Engineer: The target is a winged helix-turn-helix transcriptional regulator from Mesorhizobium.

Target sequence: MSNAANTLKLPDLLARVHREIYIDLSRILSEDDGLPVEQWRVLSILAAEDGLSMSDLSERAFMTISALSKNIDRMVFRALVHRRQDSGDQRRVLTHITSFGREMLRNRTPAVERFCNDLSEALGPRDSQQLETLLRAVLAVRGN

Starting binder: SEDELRYRIYKVVKKHFPNLPDEITGNEYKKIVEEMFEESNVEKMSDEEIKKLVGEKLKEVLNQ

Backbone model:
């Protein structure tokens, strides 16, 4: 039997979990030259599928266009990404990861994987898998 | 490679123009780098020559 107070706490609990994980990821990514979580996420997306429009990146990175644009400007300055016009539509600009963007991502991947593995081990494999399943179910309910 | 040249320019800029990301947009920076590649053989330039050229291009952007 669910308590109404417990039902009303879910959005706050999710927000708290997200905030705490963001803080931990930020610490992991801050060594050396530093890599903000948003920029790490953009690099991860482009490493998997290069040459994306601002709208595609905004959707996949869970960022507004405004926030993404500011981050991309910083990443262009840092030589982590560059922009090219879409060969199929010159009005569209695509963002591409550079070899140094791939290196920056690669150097952080072991620490991020360790963090994720530590979290999964603390929960145990059954609870970790079930948590993922439940979070995806929450996302599916939103789509209705 | 072009990625290597862009990274070398970034290293020079980070050392000598640390406020540049606050002064110009990414599109303005992209244009500066493109002009450097068009007007000069950046691959053969010293870091001091790169610094001087960036300074000149930056003044042009900021004075517009």

Analyst: All structures and binding effects here are computed predictions, not laboratory measurements.

Engineer: What does N27W do in the binder's second helix?

Analyst: The mutant is predicted to bind better and becomes the working design. The starting binder has no reliable placement on the target, whereas W27 now rests against target R83 and V93. The broad indole ring plausibly covers the valine and the arginine's hydrocarbon stretch better than a small amide can.

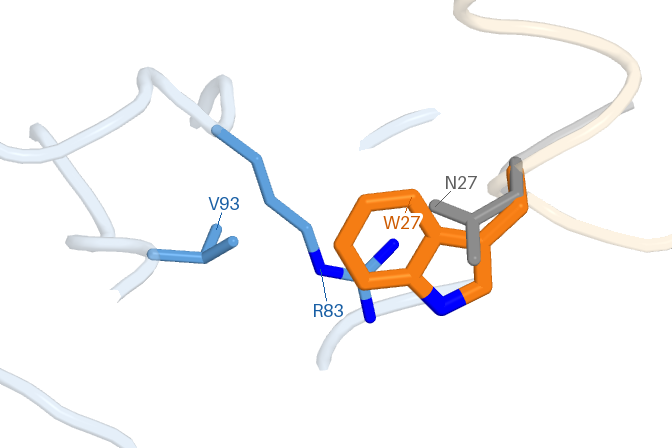
N27W beside target R83 and V93, with the old side chain gray, the new one orange and target residues blue. Only one of the repeated predictions is pictured each time, with dashes for its possible hydrogen bonds; the text goes by what most predictions agree on, which may be fewer bonds.

Engineer: What about L20Q and D22M in the binder's loop, with G26L in helix 2?

Analyst: Predicted binding is greatly reduced. In the working design, L20 touches target F77, D22 forms a salt bridge with target R74, and the G26 backbone hydrogen-bonds to target D73. The mutant has no dependable pose, and this comparison cannot separate the mutations' effects.

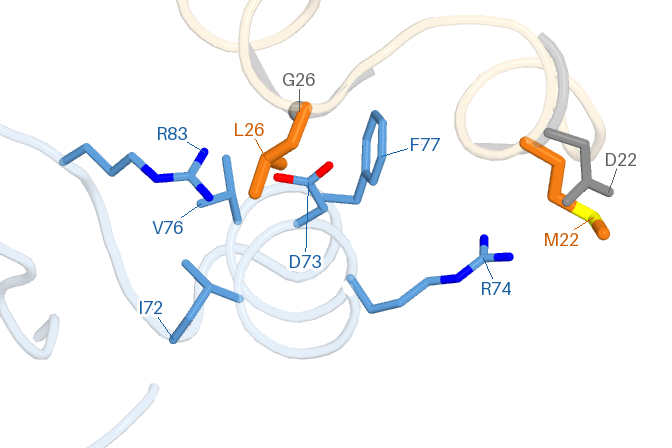
G26L and D22M overlaid on the earlier pose, with target I72, D73, R74, V76, F77 and R83.

Engineer: How does I24T fare in the loop?

Analyst: It is expected to hurt badly. Binder I24 lies against target F77, and with threonine no clear binding arrangement emerges. A smaller, more polar side chain is probably a poor partner for that phenyl ring.

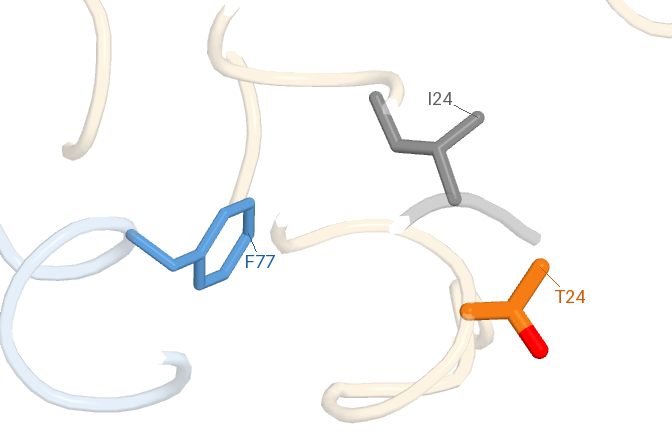
I24T beside target F77.

Engineer: And G26D by itself?

Analyst: That mutant is predicted to bind far more weakly. The glycine's backbone hydrogen-bonds to target D73, while the aspartate version has no settled placement. A side chain may crowd this close approach, and a negative one could also repel D73.

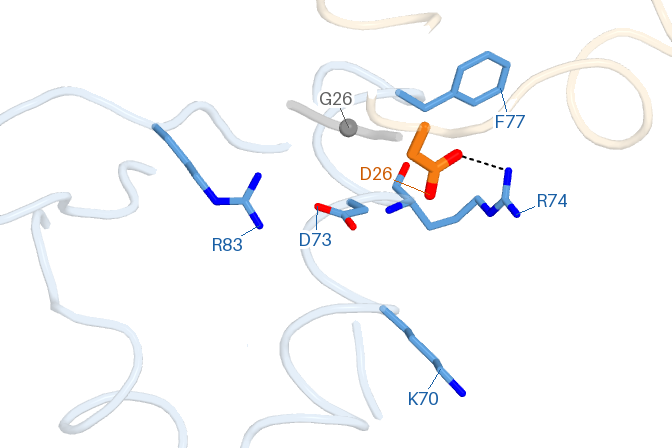
G26D with target K70, D73, R74, F77 and R83.

Engineer: In helix 1, what follows from R6Q, Y7W and Y10E together?

Analyst: Predicted binding drops sharply. Binder R6 and Y7 contact target H82 and F100 respectively, while binder Y10 hydrogen-bonds to target D33 and leans on target R78. The mutant cannot be placed reliably. Glutamate near an aspartate is a plausible problem, though any of the mutations could contribute.

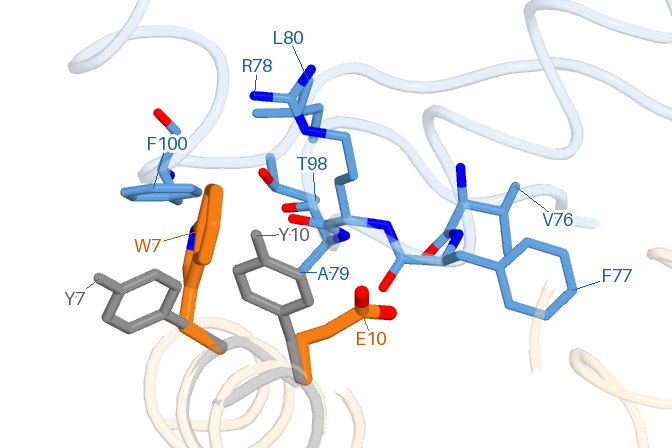
Y10E and Y7W overlaid on the earlier pose, with target V76, F77, R78, A79, L80, T98 and F100.

Engineer: Suppose D3A and R6Y in helix 1 accompany G26Y.

Analyst: The combination is predicted to bind much worse, with no convincing pose. Binder D3 sits against target T98 and S99 and hydrogen-bonds to the serine's side chain and backbone, which alanine's methyl group cannot do. The contacts from binder R6 to target H82 and binder G26 to target D73 are also at stake, so the cause stays open.

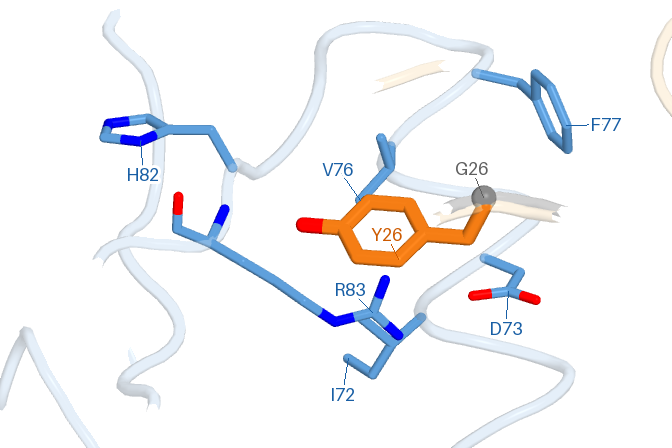
G26Y overlaid on the earlier pose, with target I72, D73, V76, F77, H82 and R83.

Engineer: What does L20Q do alone?

Analyst: It is expected to hurt. Leucine's contact with target F77 gives way to an uncertain placement. As with I24T, this suggests that the ring prefers nonpolar neighbors from the loop.

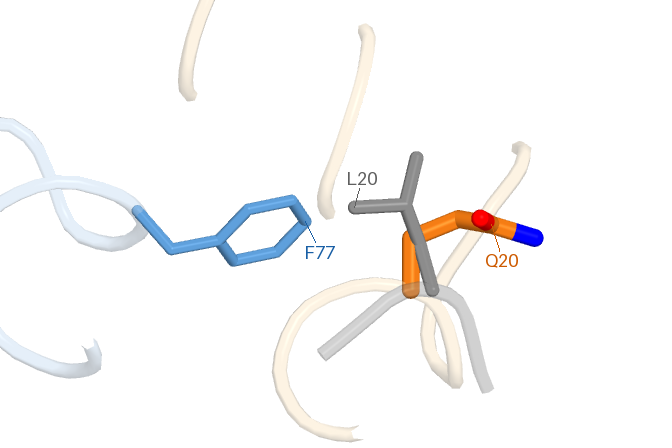
L20Q beside target F77.

Engineer: And P21G, next along the loop?

Analyst: Predicted binding is reduced. Binder P21 also rests on target F77, and the glycine mutant has no well-defined pose. Removing the side chain takes away packing surface and may loosen the loop.

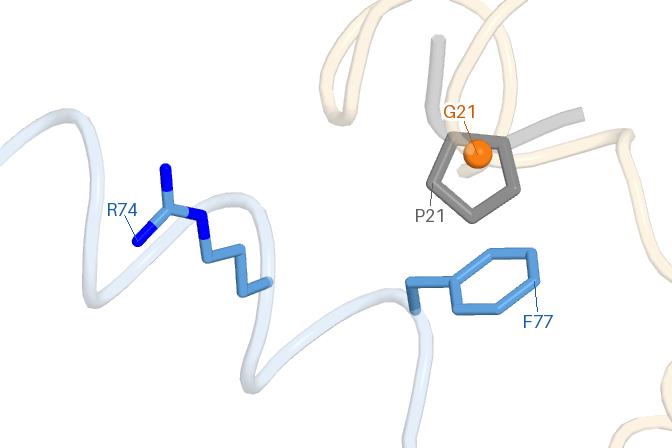
P21G with target R74 and F77.

Engineer: How about P21Y, with Y29N and K30E in helix 2?

Analyst: This mutant is predicted to bind far worse and has no reliable docking position. Beforehand, binder P21 touches target F77, binder Y29 covers target V76 and F77, and binder K30 lies along target R83. Disturbed packing around F77 may matter, but no mutation is isolated.

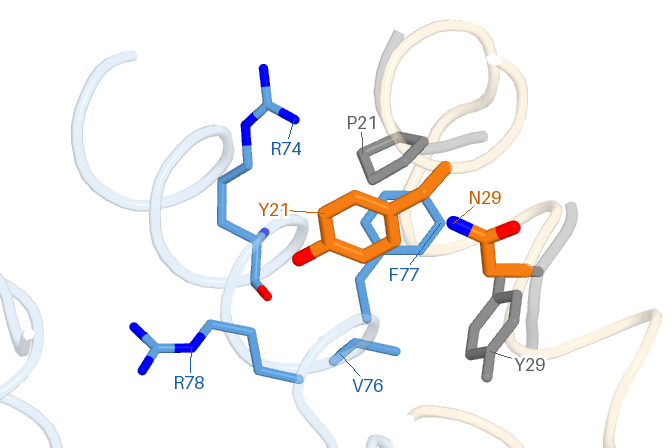
P21Y and Y29N overlaid on the earlier pose, with target R74, V76, F77 and R78.

Engineer: What happens with just Y10D in helix 1?

Analyst: It is expected to hurt greatly. The tyrosine's hydrogen bond to target D33 and packing against target R78 give way to an unresolved pose. Aspartate is probably too short to replace the ring, and its charge may repel D33.

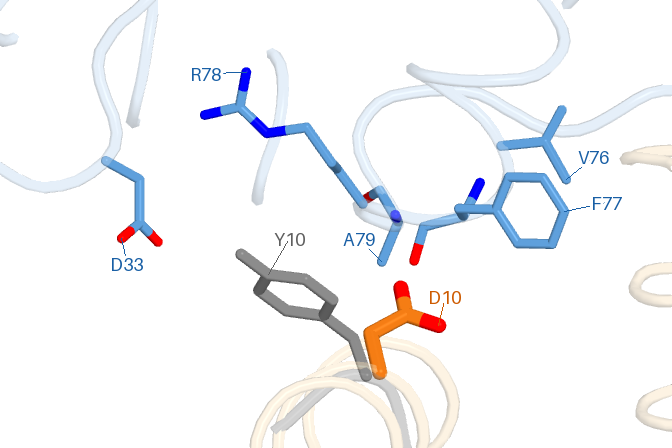
Y10D overlaid on the earlier pose, with target D33, V76, F77, R78 and A79.

Engineer: What about P21L in the loop?

Analyst: The mutant is predicted to bind more weakly. Proline contacts target F77, but leucine yields no trustworthy placement. Being hydrophobic is apparently not enough here, and side-chain shape or loop geometry may matter too.

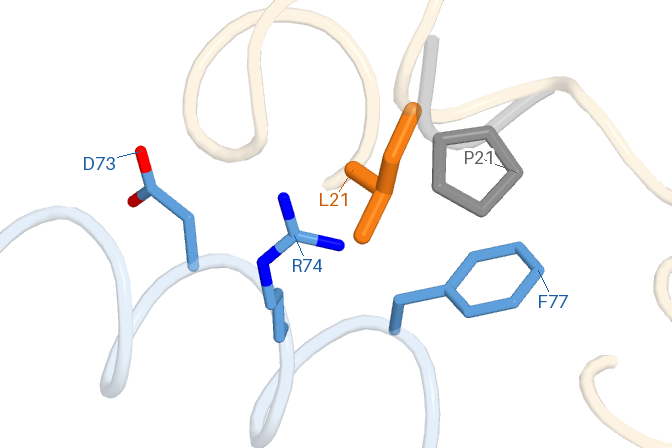
P21L with target D73, R74 and F77.

Engineer: And K30N in helix 2?

Analyst: Predicted binding is improved, so K30N joins N27W in the working design. Lysine only lies against target R83, whereas asparagine keeps that contact and hydrogen-bonds to its backbone. The short amide likely suits the backbone, and it removes a positive charge beside the arginine. Elsewhere, binder E2 gains a salt bridge with target R84 and binder Y10 reaches target A79, while binder D22 loses its salt bridge with target R74.

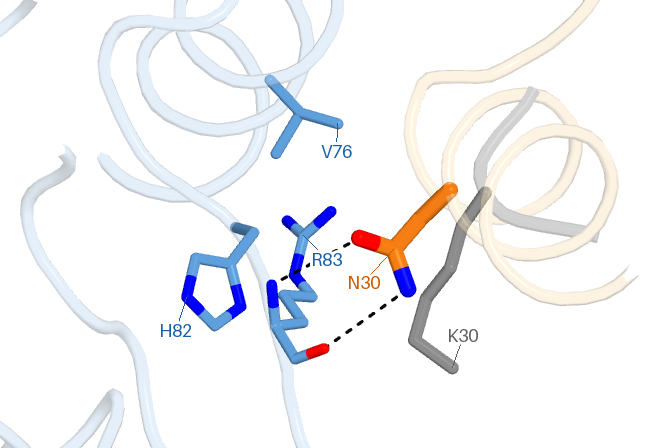
K30N with target V76, H82 and R83.

Engineer: What comes of combining Y7H in helix 1, P21M in the loop and Y29A in helix 2?

Analyst: This mutant is predicted to bind much more tightly, and all three mutations enter the working design. Binder H7 keeps the tyrosine's contact with target F100. Binder M21 retains proline's contact with target F77 and adds both packing and a backbone hydrogen bond to target R74. Binder A29 still touches target F77 but gives up target V76.

The pose also shifts. Binder D3 trades its packing and backbone bond with target S99 for a hydrogen bond to target H82. Binder E4 meets target F100, binder Y10 gains packing against target D33, and binder E2 loses its salt bridge. Flexible methionine and small alanine may let the binder settle differently, but none of the three can be credited alone.

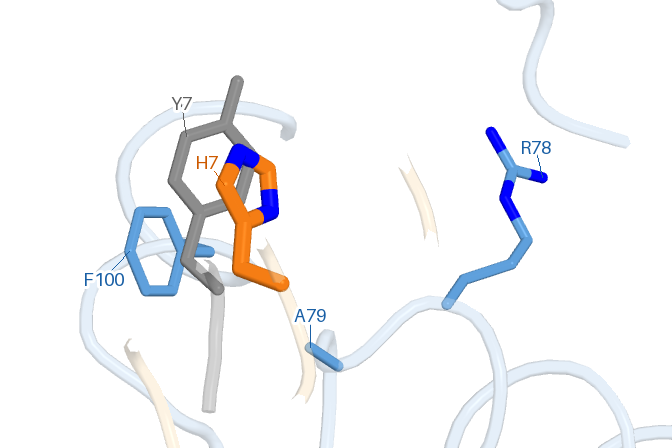
Y7H with target R78, A79 and F100.

Engineer: How does Y10R fare in this design?

Analyst: Predicted binding is greatly reduced. Binder Y10 hydrogen-bonds to target D33 and nestles against target D33, F77 and R78, while the arginine mutant has no credible pose. Arginine could in principle pair with D33, yet substitutions of either charge fare poorly here. That suggests the site needs tyrosine's combination of ring and hydroxyl.

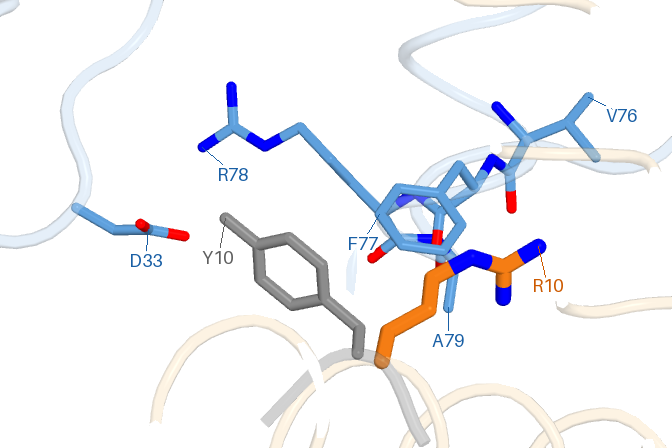
Y10R overlaid on the earlier pose, with target D33, V76, F77, R78 and A79.

Engineer: What about K11L in helix 1, E23I in the loop and W27S in helix 2?

Analyst: Predicted binding is essentially unchanged, and the working design stays as it is. Binder positions 11 and 23 make no consistent target contact before or after, and both W27 and S27 merely graze target D73. The tryptophan that helps earlier seems dispensable in the shifted pose.

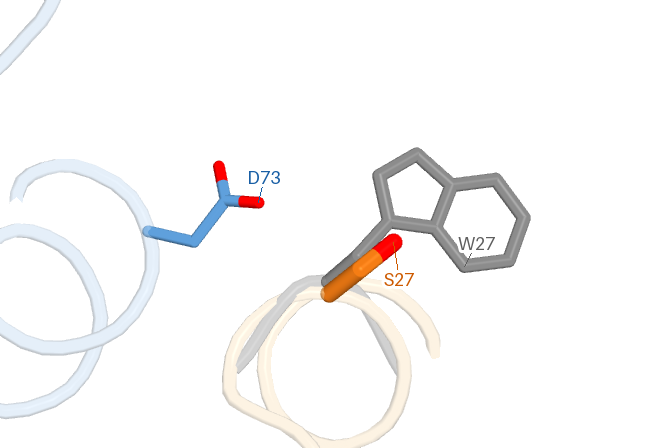
W27S beside target D73.

Engineer: And G26A, A29Q and V33T, all in helix 2?

Analyst: Together they are expected to hurt severely. Binder G26 only brushes target D73 and R74, whereas alanine presses against both. Binder Q29 keeps alanine's contact with target F77, but T33 hardly reaches the ring that V33 rests on. Binder M21 also loses its hydrogen bond and packing with target R74. Added bulk may displace the loop, and added polarity may suit F77 poorly, though these effects cannot be separated.

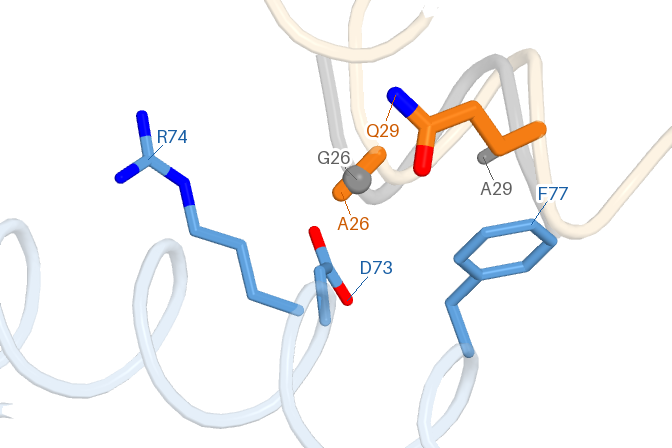
G26A and A29Q with target D73, R74 and F77.

Engineer: Which design comes out best overall?

Analyst: The one carrying Y7H, P21M, N27W, Y29A and K30N, which is predicted to bind far better than the start, with a confidently modelled interface.

Final binder: SEDELRHRIYKVVKKHFPNLMDEITGWEANKIVEEMFEESNVEKMSDEEIKKLVGEKLKEVLNQ

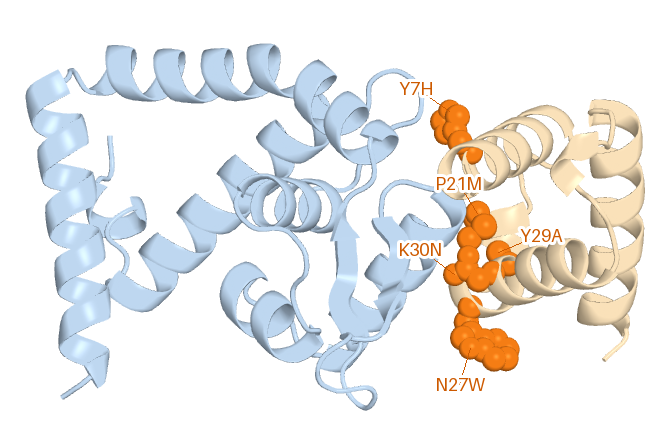
The whole final complex, with the target pale blue, the binder pale orange and side chains that differ from the start as orange spheres.

Engineer: What does this target want from a binder?

Analyst: The predictions favor a largely nonpolar cradle around target F77, formed by binder Y10, V13, M21, A29 and V33, with M21 also engaging target R74. At its edge they favor a short amide, binder N30, which in the final pose hydrogen-bonds to the backbone of target D73 and F77 and touches target V76 and F77.

On helix 1, they favor tyrosine at position 10 to hydrogen-bond to target D33, which also forms a salt bridge with binder K14. Binder D3, E4 and H7 gather around target F100, with D3 also touching target T98 and hydrogen-bonding to target H82.

Binder positions 11, 23 and 27 look tolerant in the final pose. The predictions argue against a charge at position 10 and, at least in the earlier pose, against polar replacements for L20 and I24 or glycine and leucine at 21. They also favor keeping binder G26, since every mutant replacing it is predicted to bind much worse, although only G26D isolates that position.